Biochemist: The target is the GST C-terminal domain of mouse aminoacyl tRNA synthase complex-interacting multifunctional protein 2: LFGQKHNAVTLTLIDSWVDIAMFQLREGSSKEKAAVFRSMNSALGRSPWLVGNELTVADVVLWSVLQQTGGSSGAAPTNVQRWLKSCENLAPFSTALQ

The starting design is an antibody Fv: VH: QVQLQESGPGLVKPSETLSLTCTVSGFSPTYYQDHWVRQAPGKGLEWLGVILYSGITAYNTPFTSRLTISVDTSKNQFSLKLSSVTAADTAVYYCARIGSIRNAHWGQGTLVTVSS VL: EIVLTQSPDFQSVTPKEKVTITCRASQSVYFPLHWYQQKPDQSPKLLIKHTTILQSGIPSRFSGSGSGTDFTLTINSLEAEDAATYYCQQSASGPFTFGQGTKLEIK

How does it sit?

Structural biologist: Against a mostly helical face. I'll mark the antibody's heavy and light chains H: and L: and leave target residues unprefixed, numbering each chain sequentially. L:Phe31 lies against Ser16, Trp17, Ile20 and Ser39, and L:Phe96 against Val9 and Thr12. L:Lys49 forms a salt bridge with Asp19. CDR-H2 covers Asn7, Ala8 and Leu11, while CDR-H3 reaches Asp19 and Phe23. All structures and binding changes here are computed predictions, not measurements.

Biochemist: With L:K49N, how does binding compare with the start?

Structural biologist: It is predicted to be worse. This framework lysine pairs with Asp19, and a shorter, neutral asparagine probably cannot replace that attraction. The mutant's pose is uncertain, and lysine stays.

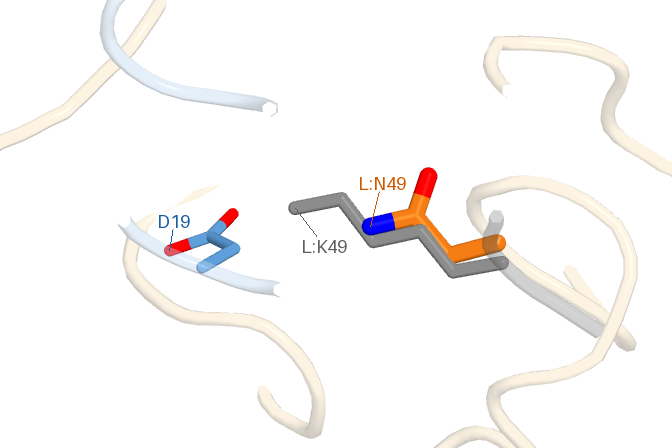
L:K49N laid onto the earlier pose near Asp19, with the old side chain gray, the new one orange and target residues blue. Only one of the repeated predictions is pictured each time, with dashes for its possible hydrogen bonds; the text follows the consensus of the predictions, so the two can differ.

Biochemist: Is L:F96R a better binder, a worse one, or equivalent?

Structural biologist: A far worse one, by prediction. The CDR-L3 phenylalanine rests on Val9 and Thr12, whereas the arginine mutant cannot be placed reliably. Their methyl groups likely suit a nonpolar ring much better than a charge that needs water.

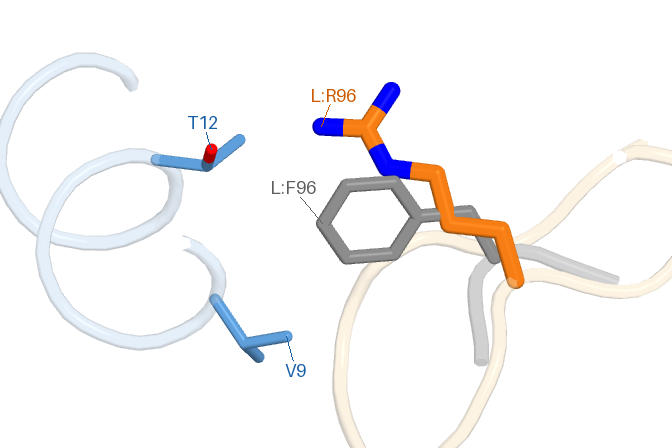
L:F96R laid onto the earlier pose beside target Val9 and Thr12.

Biochemist: Does the antibody bind better with L:A92Q?

Structural biologist: Yes, it is predicted to. This CDR-L3 alanine only grazes Leu13, and the longer glutamine brushes Val9 too. Such light contacts don't really explain the gain, but this becomes the best design so far, and the mutation carries forward.

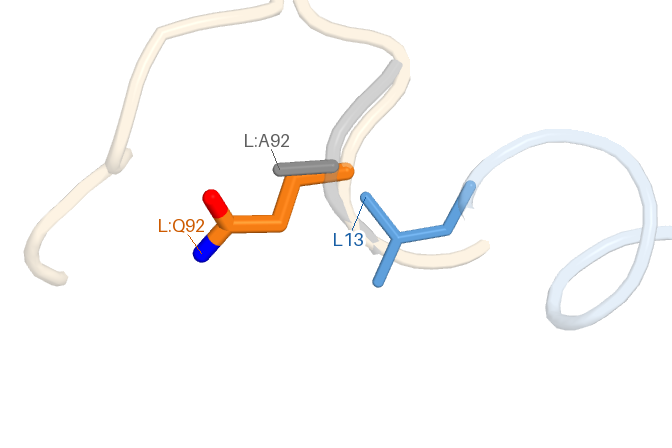
L:A92Q beside target Leu13.

Biochemist: Would L:F31S tighten or loosen the grip?

Structural biologist: Loosen it greatly, in the prediction. The CDR-L1 ring spans Ser16, Trp17, Ile20 and Ser39, and with serine no dependable pose emerges. A small polar side chain presumably leaves the hydrophobic tryptophan and isoleucine uncovered.

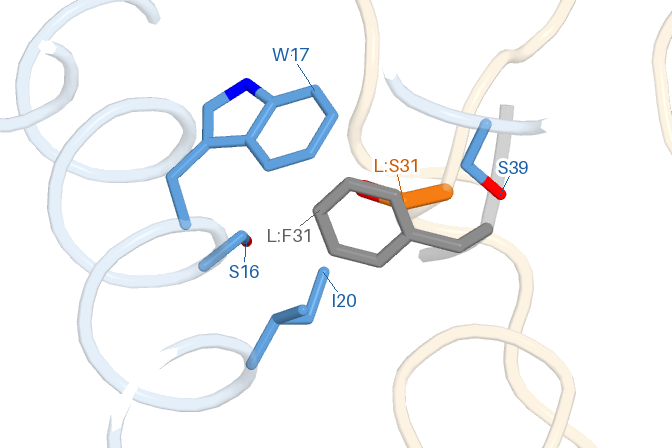
L:F31S with target Ser16, Trp17, Ile20 and Ser39.

Biochemist: Does L:P32Q help or hurt?

Structural biologist: It hurts predicted binding badly. The proline hardly meets Leu13, and the mutant's placement is unclear, so direct contacts explain little. Proline restricts the backbone and may hold CDR-L1 in a shape that presents neighbouring L:Phe31.

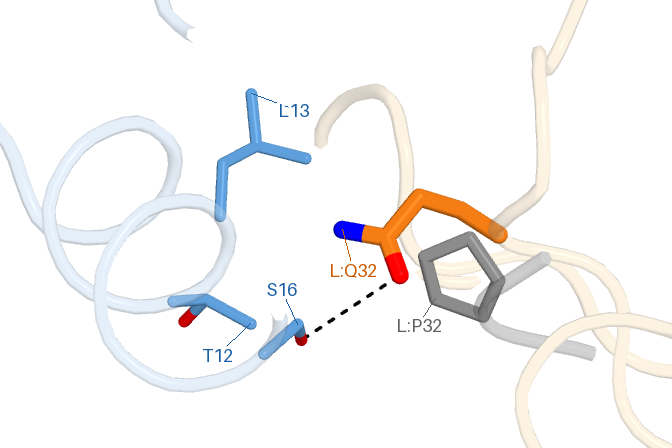
L:P32Q with target Thr12, Leu13 and Ser16.

Biochemist: How does L:F96P compare with the best design so far?

Structural biologist: It is expected to bind far worse. There is no trustworthy pose, but proline lacks the broad ring that covers Val9 and Thr12, and it may also distort CDR-L3. Being nonpolar is apparently not enough here.

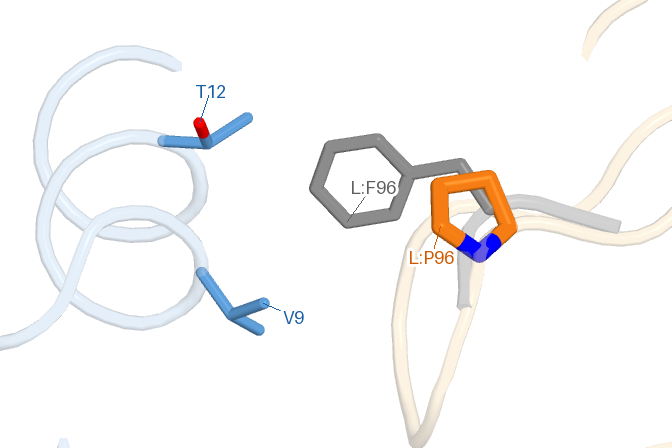
L:F96P laid onto the earlier pose beside target Val9 and Thr12.

Biochemist: And L:Y30R: better, worse or equivalent?

Structural biologist: Worse, as modelled. The CDR-L1 tyrosine lies along Ser39, Ser42, Ala43 and Arg46, its backbone hydrogen-bonding to Ser39. Arginine keeps Ser42 and Ala43 and hydrogen-bonds to Ser42, while L:His50 gains a hydrogen bond to Asp19. However, the new positive charge sits near Arg46, and repulsion plus reduced packing may outweigh those bonds.

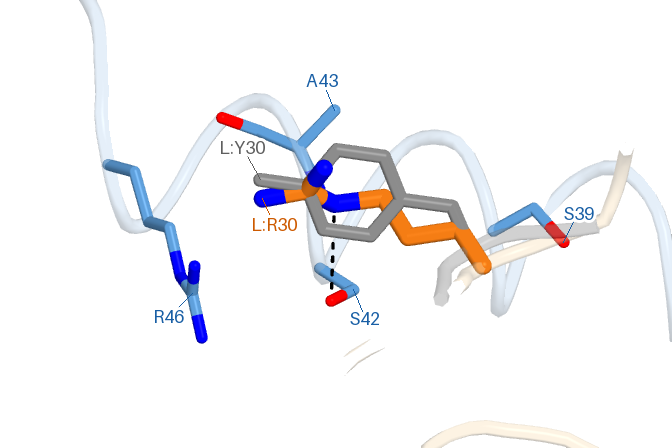
L:Y30R with target Ser39, Ser42, Ala43 and Arg46.

Biochemist: Does L:Y30I improve binding?

Structural biologist: Yes, predicted binding improves. Isoleucine sits against Ser39, Ser42 and Ala43, without tyrosine's backbone hydrogen bond. The L:His50 bond to Asp19 appears too, but it also does with arginine, so it cannot be the whole explanation. A compact, uncharged side chain may simply fit this patch better. The mutation is kept alongside L:A92Q.

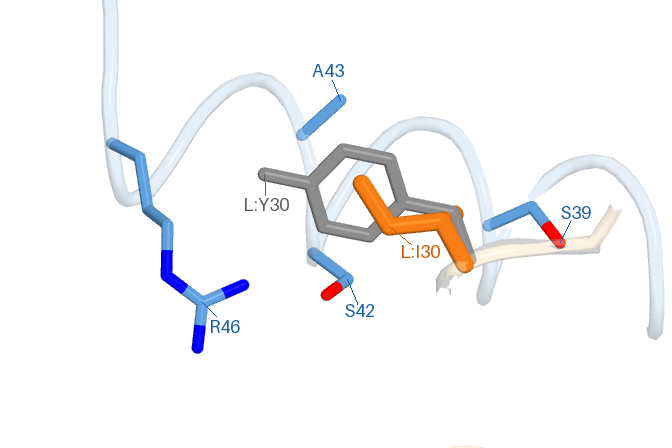
L:Y30I with target Ser39, Ser42, Ala43 and Arg46.

Biochemist: Would H:R102L strengthen or weaken the hold?

Structural biologist: Likely neither, according to the prediction. In the best design so far, this CDR-H3 arginine only skims Phe23. Leucine settles against that ring, a reasonable hydrophobic match, yet the closer contact brings no evident benefit. Arginine stays.

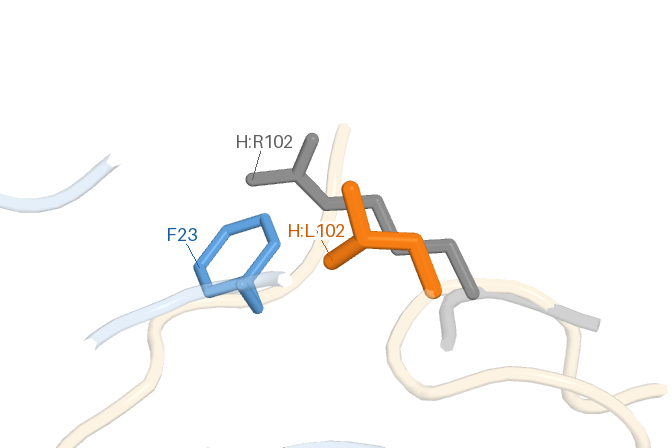
H:R102L beside target Phe23.

Biochemist: With L:Ile30 now next door, does L:F31S help or hurt?

Structural biologist: It hurts, with another large predicted loss. The ring covering Ser16, Trp17, Ile20 and Ser39 is gone, and the pose is again unreliable. The adjacent isoleucine apparently cannot compensate.

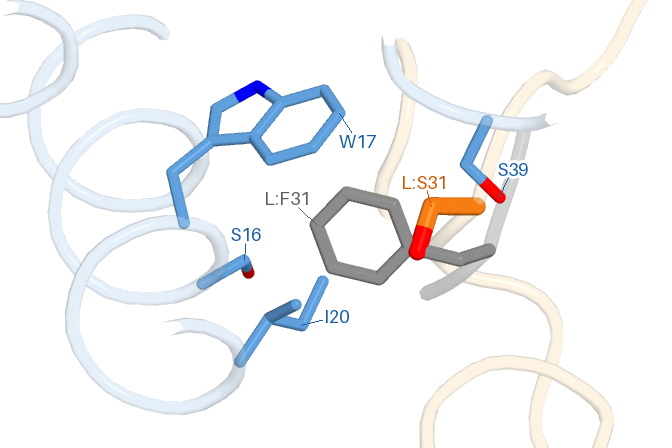
L:F31S with target Ser16, Trp17, Ile20 and Ser39.

Biochemist: Following H:I56A, how does binding compare with the best design so far?

Structural biologist: It is predicted to be better. The CDR-H2 isoleucine contacts Asn7 and Ala8, and alanine keeps only Ala8. Nearby, though, H:Tyr53 now leans on Leu11 and hydrogen-bonds to Asp15. Removing bulk may let the loop settle and bring that tyrosine into reach. This mutation carries forward too.

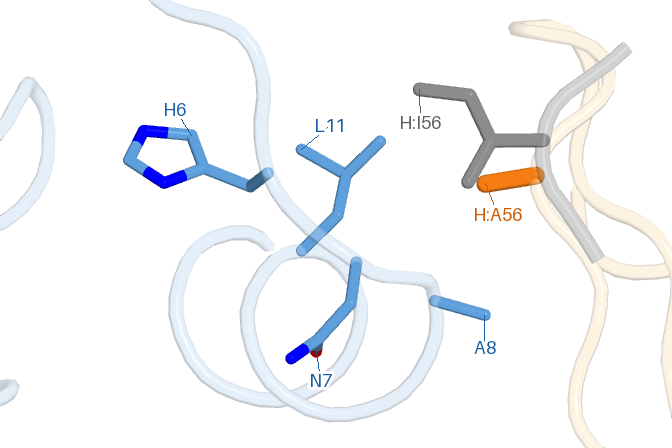
H:I56A with target His6, Asn7, Ala8 and Leu11.

Biochemist: Is H:S54N better, worse or equivalent?

Structural biologist: Equivalent, as computed. The CDR-H2 serine just reaches Leu11, and asparagine adds only a glancing touch on His6. Both are small and polar, which probably suits the rim of the interface. Serine remains.

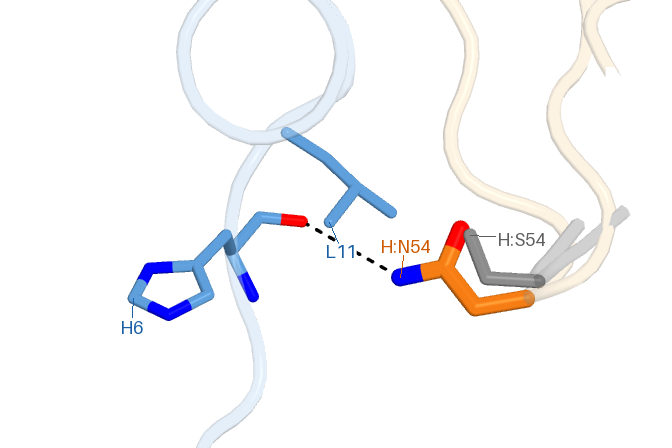
H:S54N with target His6 and Leu11.

Biochemist: Does the antibody bind better with L:F96Y?

Structural biologist: No, the prediction is worse. Tyrosine preserves the packing against Val9 and Thr12 and adds a hydrogen bond to Thr12, but H:Arg102 and L:Ile53 both lose their packing against Phe23. Accommodating the hydroxyl may shift the antibody enough to cost contacts elsewhere. Phenylalanine stays.

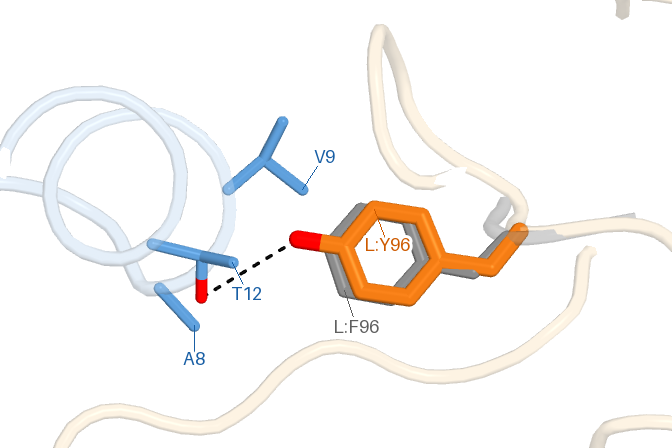
L:F96Y with target Ala8, Val9 and Thr12.

Biochemist: Would L:S91T tighten or loosen the grip?

Structural biologist: Neither is expected. Serine and threonine at this CDR-L3 position both make only marginal contact with Thr12, so the added methyl seems to find little to do. It isn't kept.

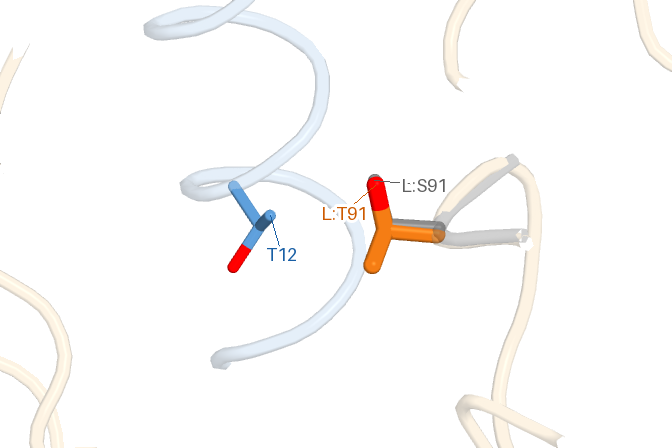
L:S91T beside target Thr12.

Biochemist: Does L:S28R help or hurt?

Structural biologist: Neither, in the model. The CDR-L1 serine scarcely reaches Arg46. Arginine hydrogen-bonds to the side chain and backbone of Ser42, but brings its charge near Arg46, and L:Ile30 loses its packing against Ser42. Gains and costs plausibly cancel, and serine stays.

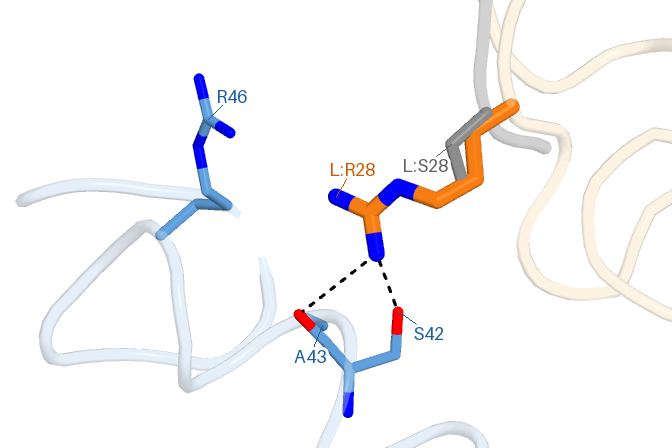
L:S28R with target Ser42, Ala43 and Arg46.

Biochemist: How does H:A58Y compare with the best design so far?

Structural biologist: It is predicted to bind worse. The CDR-H2 alanine lightly touches Ala8 and Val9. Tyrosine presses on Val9, but H:Tyr53 no longer rests on Leu11, nor H:Arg102 on Phe23. The larger ring may nudge the heavy chain out of position, so alanine remains.

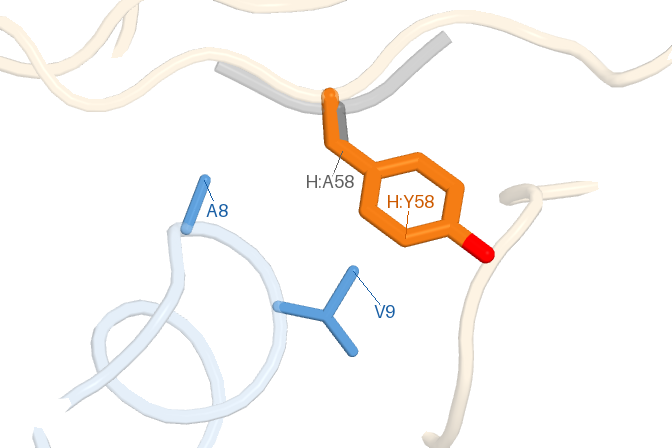
H:A58Y with target Ala8 and Val9.

Biochemist: Which design ranks highest overall?

Structural biologist: The one combining L:A92Q, L:Y30I and H:I56A. It has a confidently modelled interface and is predicted to bind far better than the start: VH: QVQLQESGPGLVKPSETLSLTCTVSGFSPTYYQDHWVRQAPGKGLEWLGVILYSGATAYNTPFTSRLTISVDTSKNQFSLKLSSVTAADTAVYYCARIGSIRNAHWGQGTLVTVSS VL: EIVLTQSPDFQSVTPKEKVTITCRASQSVIFPLHWYQQKPDQSPKLLIKHTTILQSGIPSRFSGSGSGTDFTLTINSLEAEDAATYYCQQSQSGPFTFGQGTKLEIK

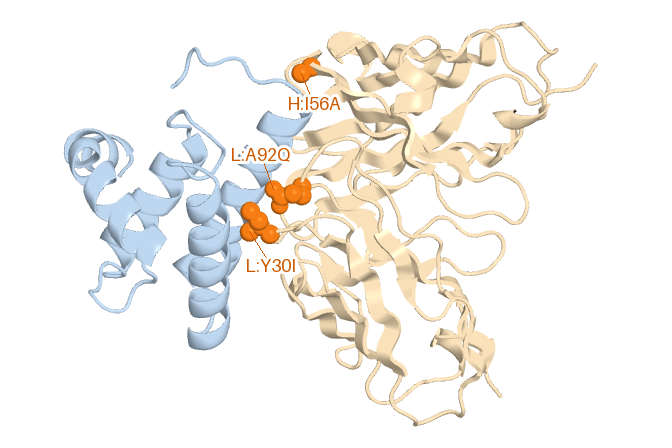
The whole final complex, with the target pale blue, the antibody pale orange and the side chains from L:A92Q, L:Y30I and H:I56A as orange spheres.

Biochemist: So what does this target want from a binder?

Structural biologist: The predictions favor two phenylalanine anchors, L:Phe31 over Ser16, Trp17 and Ile20, and L:Phe96 over Val9 and Thr12. They also favor the positive L:Lys49 opposite Asp19, and L:Pro32, perhaps for loop shape. Around that core they prefer compact, nonpolar L:Ile30 near Ala43 and Arg46, and L:Gln92, for reasons the contacts leave unclear. In CDR-H2, small H:Ala56 and H:Ala58 seem to let H:Tyr53 reach Leu11 and Asp15.

They argue against removing either anchor ring, adding even a hydroxyl to L:Phe96, replacing L:Ile30 with a positive charge, or crowding CDR-H2. An extra hydrogen bond or closer contact does not ensure a predicted gain, particularly when packing is lost elsewhere.